# An antibody Fv against a helical surface of Acidilobus lipoate–protein ligase

The target was a lipoate–protein ligase from Acidilobus, possibly a single domain of the enzyme. The site comprised two helical stretches and the loops that follow them.

Target sequence: MGTCEVKARKGLIRVSSEVVGGVIARVSITGDFMVIPEDKVFELEESLVNTRFDRGEVSGVVRRVLQGSSLVGCSEEDFVDAIMCSGEGDAA

Starting Fv: VH: QVQLQESGAGLVKPSETLSLTCGVAGGSIGGNFWSWIRQPPGKGLEWIGEIYNRRPIFYNPSLKSRVTISVDTSKSQFSLKLSSVTAADTAVYYCARLEVSDDSIIGFAYWGQGTLVTVSS VL: DIQMTQSPSILSASVGDRVTITCRASQSLKGKLAWYQQKPGKAPTLVIYDAGKRQSGVPSRFSGTESGTEFTLTISSLQPDDFATYYCQQYYDVAFTFGQGTKLEIK

The predicted pose of the binder on its target:
Amino acid sequence: MGTCEVKARKGLIRVSSEVVGGVIARVSITGDFMVIPEDKVFELEESLVNTRFDRGEVSGVVRRVLQGSSLVGCSEEDFVDAIMCSGEGDAA
Amino acid sequence: QVQLQESGAGLVKPSETLSLTCGVAGGSIGGNFWSWIRQPPGKGLEWIGEIYNRRPIFYNPSLKSRVTISVDTSKSQFSLKLSSVTAADTAVYYCARLEVSDDSIIGFAYWGQGTLVTVSS
Amino acid sequence: DIQMTQSPSILSASVGDRVTITCRASQSLKGKLAWYQQKPGKAPTLVIYDAGKRQSGVPSRFSGTESGTEFTLTISSLQPDDFATYYCQQYYDVAFTFGQGTKLEIK
């Protein structure tokens, strides 16, 4: 289980993940950030399970799930960066 | 290129379950967003729902209580079940792949040919 | 749900005409709109995405624009192959919705 924090323009995104066999087995997204509606972050955690640990696939999931959300002081890329960072040790 | 083909019974009785399967050829079923979309005869298109990596992600809120979407990766297929059907569910049913890139959601570039399902006694 | 209203419902035109089909959204889509062409008995085909980008293989006579919540599909010089029904579709929200369609038919 790896952990990474990304400082967004306003707030902090913390991701803890476990990558097994090149696939995200578990992920938790916490921190001090604003996504409206807030339950989209929970949906993102669920949708990332069984996603290949690949920046393209992670980026696609983040984009799809956060559609229509308001990201205040943070970006989709901030989430992708934190997710990829959290799993790099396991994927090696 | 990716090719999609719907299959299933063309006639379903009222109150029963509509069941369709989409066969996927020429591409991986994993890592892609798969949707069901329907079109009543002479009418417009209605998105039903979507599945990614064996997890149904989103459903049309008006249909959510009656819809199940699932995947069988060993057969390269995904499926739709729509319960408690009425005549209003008579439509051509399409399977489609949502195209998503690093920069954008592009839309549905790959569609099956469509299959008519009639709900009748 | 985001409602999509197309106009006109039916458009009669001749080969060579310039035509414009309009789609109005109930809220801002920030360009997340696609246009589809559908011929009788066939699946829809993607024509335009992101309000104005042509899909691969689509002739340059097709173009799209966005102004506020109003989106247009323009065909600059109609060809016989262009008579079809056209649908707009928003993908700004996770729950996709389509316009009711515009039938473009020969005058």

All structures were predicted, and outcomes were scored from those models rather than measured. Antibody residues are marked VH or VL and numbered sequentially along each chain; unmarked residues belong to the target.

The starting interface centred on R64, which formed a salt bridge with VH E50 and lay against VH F33, VH F58, VH I105 and VL F96. CDR-H2 reached toward E46 and N50, CDR-H3 ran along R63, and CDR-L3 met Q67 and G68. Each mutant was made from, and compared with, the best design so far, called the template.

## CDR-H2 and the CDR3 loops

In the first mutant, VH R55Q+D102Q, the replaced arginine had rested against E46, and the aspartate had hydrogen-bonded to R63 through its backbone. The mutant scored below the template. It could not be placed reliably on the target, so the contacts did not show which substitution was responsible.

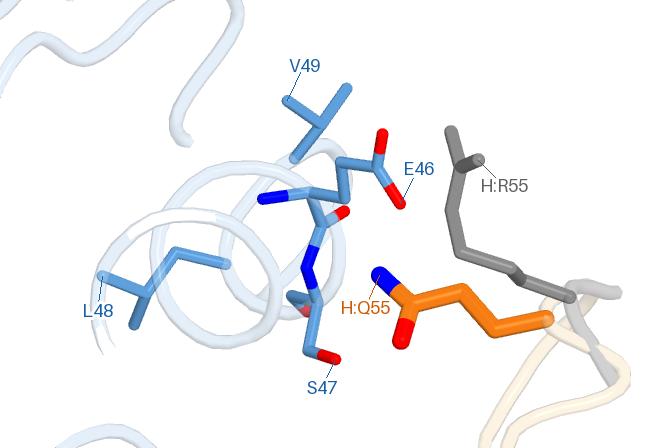
VH R55Q overlaid on the template pose near E46, S47 and V49, with the old side chain gray, the new one orange and target residues blue. These views use one predicted model apiece and draw its polar contacts as dashes; the text goes by what most predictions agree on, which may be fewer bonds.

VH P56L+D103E changed a proline with no consistent target contact and an aspartate that only grazed R63. This pair scored above the template and was carried forward. VH L56 packed against S47 and V65, and the VH E103 backbone bonded to R63. Nearby, VH D102 gained a backbone bond to S59, while VH S101 lost its bond to R63 and VH R55 left E46. Leucine plausibly filled unused space against the helices, although its contribution was not isolated.

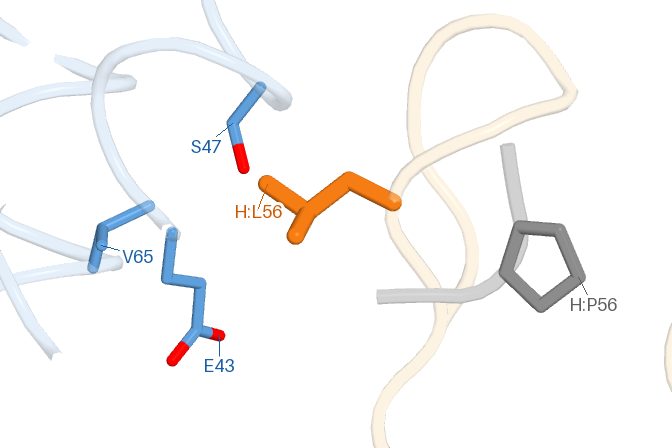
VH P56L with E43, S47 and V65.

Next came VH Y52K + VL Y91S. The VH tyrosine had hydrogen-bonded to E57 and lain against V61, and the VL tyrosine had made a backbone bond to Q67. Scoring above the template, the mutant replaced it. VH K52 kept the V61 contact and formed a salt bridge with E57, and VL S91 preserved the backbone bond. Among other shifts, VH R55 paired with E46 and VH L98 met R64, while the bonds from VH N53 to N50 and from VH D102 to S59 disappeared. Charge pairing with E57 was a likely benefit, but either substitution could have contributed.

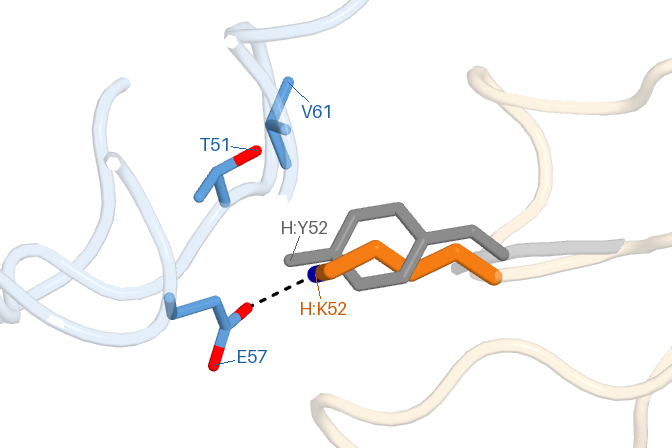
VH Y52K with T51, E57 and V61.

VH R55F+F58P exchanged the arginine that paired with E46 and touched V49, along with the ring that covered R64 and V65. The result fell below the template. VH F55 merely brushed E46 and S47, VH P58 held no steady contact, and VH K52 no longer packed against E57. Lost aromatic packing may have mattered, as may proline's constraint on the backbone.

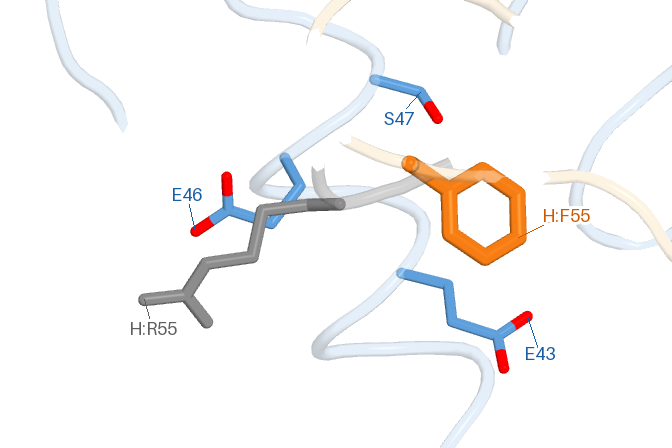
VH R55F near E43, E46 and S47, with the template overlaid on the mutant pose.

VH E103R + VL Y92N altered a glutamate that by now only skimmed R63 and a tyrosine that lay against G68 and shared a backbone-to-backbone bond with it. The mutant scored about level with the template, which was retained. VH R103 remained peripheral, and VL N92 kept the bond without the packing. The VH R55 salt bridge and a VH S101 backbone bond to R63 were also lost, suggesting that these contacts were dispensable or that their loss was offset.

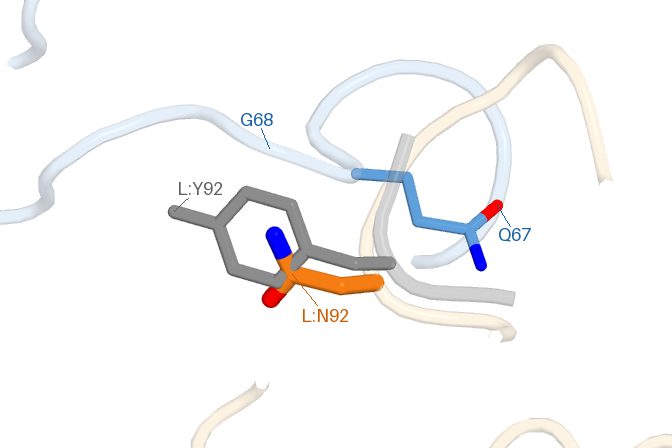
VL Y92N beside Q67 and G68.

VH F58R+L98W replaced two residues that packed against R64, the phenylalanine also touching V65. It scored far below the template, and no dependable pose emerged. Arginine may have been repelled by R64, or tryptophan may have crowded it; the two effects could not be separated.

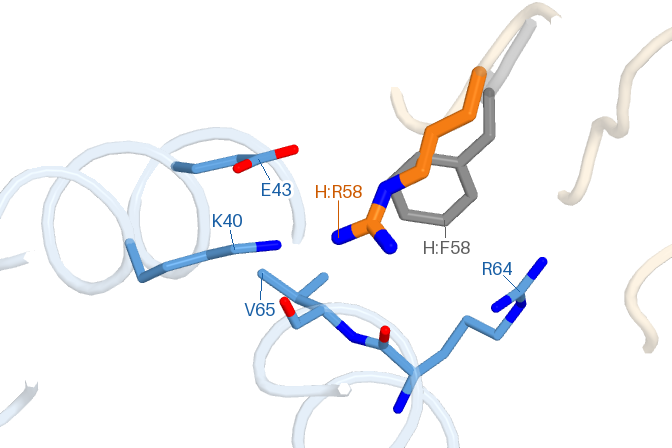
VH F58R overlaid on the template pose near K40, E43, R64 and V65.

## The rim at R63 and E57

VH E103D restored the original aspartate where glutamate made only glancing contact with R63. The reversion scored below the template. Aspartate touched R63 just as lightly, and VH R55 lost its salt bridge to E46. The result supported glutamate over aspartate here, but the contacts did not explain it well, since an earlier mutant had lost the same bridge at no net cost.

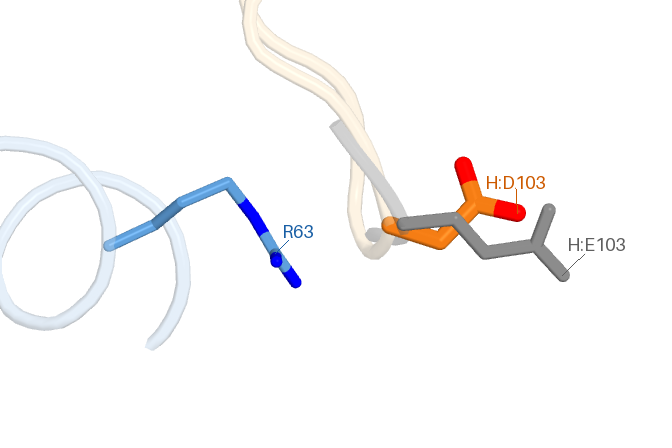
VH E103D beside R63.

In CDR-H1, VH G31N added a side chain to a glycine that scarcely reached E57. This mutant came in below the template. The asparagine packed against E57 while VH K52 ceased to, so the new contact may have displaced a more useful one.

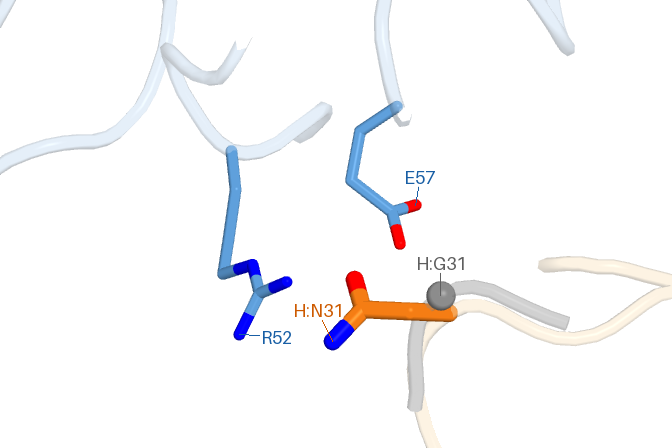
VH G31N with target residues R52 and E57.

VH S104K replaced a serine in marginal contact with R63. It scored far below the template and gave no trustworthy pose. A long, positively charged side chain probably suited the neighbourhood of R63 poorly, through either charge or bulk.

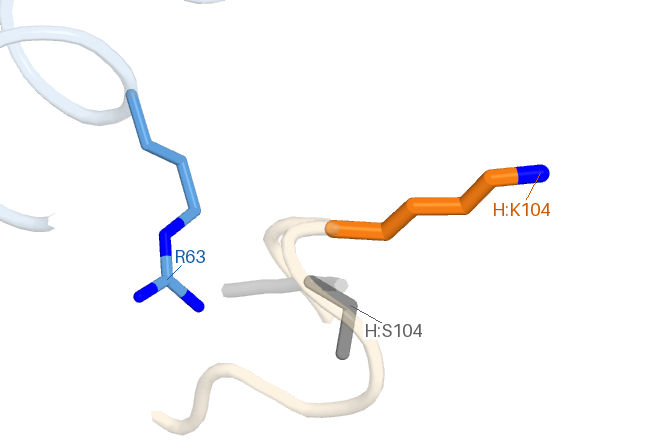
VH S104K beside R63.

## CDR-L3 and CDR-H3 around R64

VL V94D changed a valine whose backbone hydrogen-bonded to R64. The substitution put the mutant far below the template. No reliable complex was predicted, despite the opposite charges of aspartate and arginine. One possible reason was the cost of partly burying a carboxylate beside an arginine already paired with VH E50.

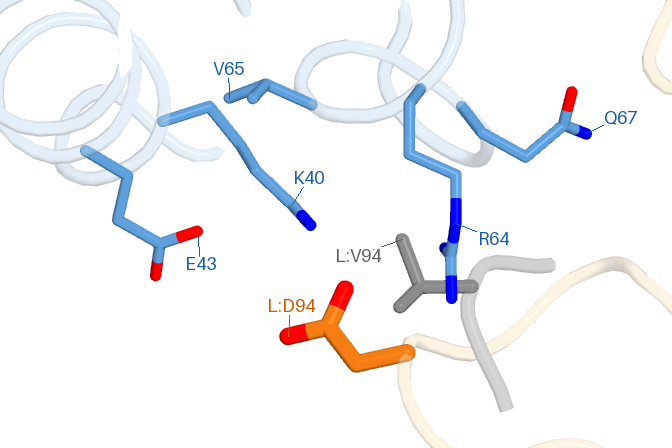
VL V94D with K40, E43, R64, V65 and Q67.

VH L98Q + VL F96Q placed glutamines at two hydrophobic positions that flanked R64. The pair scored far below the template, and its placement was uncertain. Flexible amides presumably made poor replacements for the nonpolar surfaces against the arginine, though neither substitution was tested alone.

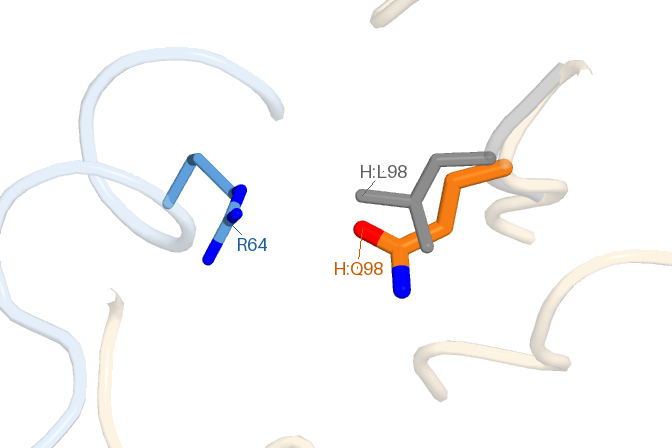
VH L98Q overlaid on the template pose beside R64.

In VH V100Y + VL V94E, the first valine had lightly touched G60 and R63, and the second had made the backbone bond to R64. This mutant also landed far below the template, without a credible pose. The outcome was consistent with an acid being unwelcome at VL position 94, but the larger tyrosine could also have interfered.

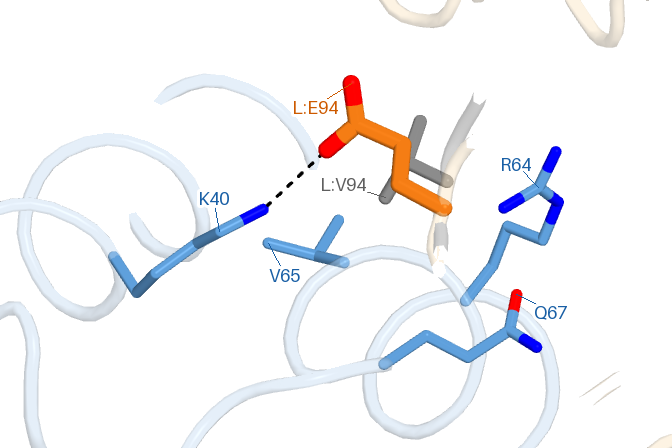
VL V94E with K40, R64, V65 and Q67.

VL F96K exchanged only the ring that lay against R64. It scored far below the template and could not be positioned with confidence. Lysine both removed an aromatic surface and brought like charge near the arginine. Together with the glutamine pair, this suggested a need for nonpolar packing here.

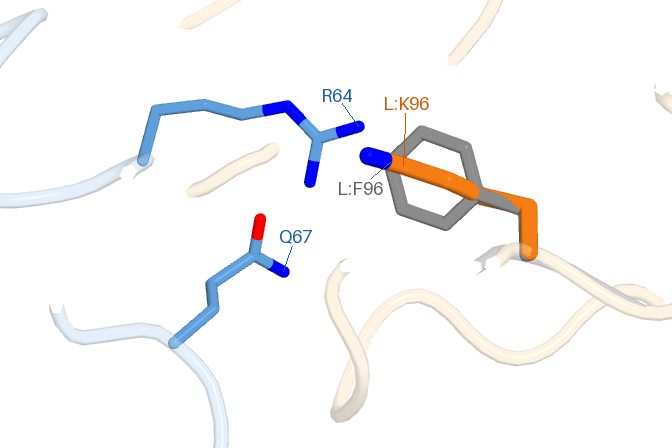
VL F96K overlaid on the template pose near R64 and Q67.

## CDR-H2 along E46 to V61

VH R55N shortened the residue that formed a salt bridge with E46 and touched V49. The mutant scored far above the template and took its place. VH N55 gave up the salt bridge but kept the V49 contact, adding a backbone hydrogen bond to S47 and a hydrogen bond to N50. The compact amide appeared to fit this target loop better than arginine did. Glutamine and phenylalanine had been tried here only alongside other substitutions, so their own effects remained unknown.

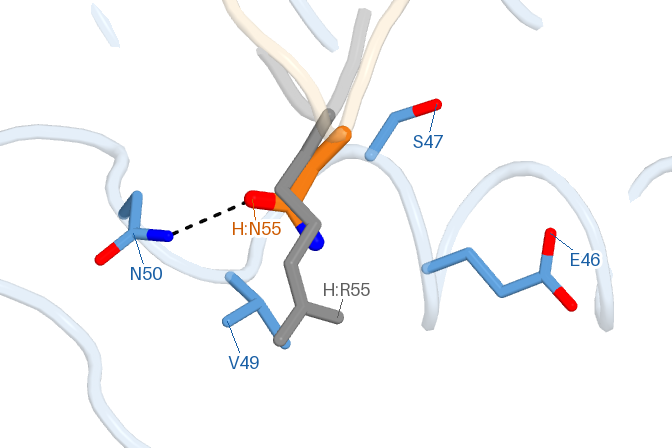
VH R55N with E46, S47, V49 and N50.

VH K52N + VL D93G replaced the lysine that paired with E57 and packed against V61, plus an aspartate at the fringe of R64, Q67 and G68. It scored far below the template. VL G93 gained a backbone bond to Q67, but VH N52 lost E57 and hardly reached V61. VH F33 also lost its packing against G60 and V61, and VH N55 its bond to S47. The lysine may have anchored this side of the interface, although an effect of the glycine could not be excluded.

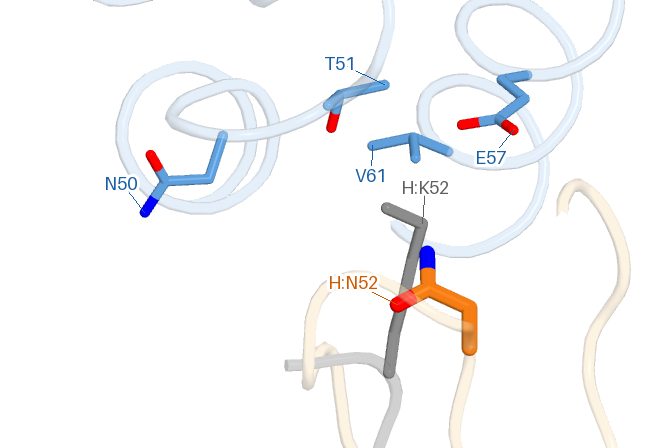
VH K52N with N50, T51, E57 and V61.

## The whole interface

The best design carried VH Y52K+R55N+P56L+D103E and VL Y91S. It scored far above the starting Fv, and its interface was predicted with confidence.

Final Fv: VH: QVQLQESGAGLVKPSETLSLTCGVAGGSIGGNFWSWIRQPPGKGLEWIGEIKNRNLIFYNPSLKSRVTISVDTSKSQFSLKLSSVTAADTAVYYCARLEVSDESIIGFAYWGQGTLVTVSS VL: DIQMTQSPSILSASVGDRVTITCRASQSLKGKLAWYQQKPGKAPTLVIYDAGKRQSGVPSRFSGTESGTEFTLTISSLQPDDFATYYCQQSYDVAFTFGQGTKLEIK

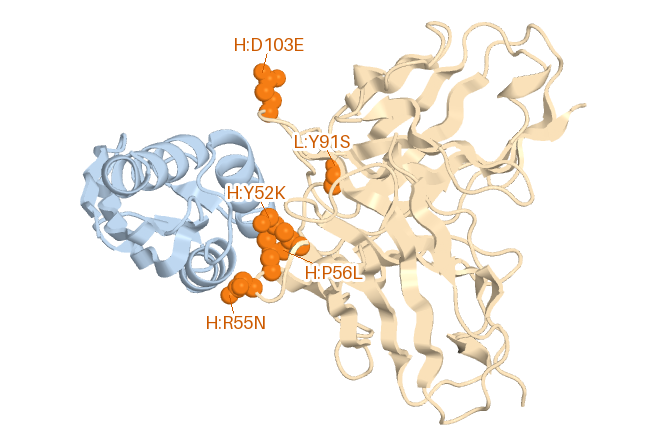
The final complex, with the target pale blue, the Fv pale orange and side chains that differ from the start as orange spheres.

The predictions favored a binder that surrounded R64 with aromatic and aliphatic side chains (VH F33, VH F58, VH L98, VH I105 and VL F96) and supplied an acidic partner in VH E50. In CDR-H2, they favored a short hydrogen-bonding amide at VH position 55, the clearest single gain. A cation at VH position 52 facing E57 and a hydrophobic residue at VH position 56 against S47 and V61 were also favored, though each arrived with a second substitution.

R63, Q67 and G68 were held largely by backbone bonds from CDR-H3 and CDR-L3. VL positions 91 and 92 kept those bonds with smaller side chains, while VH position 103 did better with glutamate than aspartate. The models argued against acids at VL position 94, lysine at VL position 96 or VH position 104, asparagine in place of VH G31, and polar or charged replacements in the nonpolar shell around R64.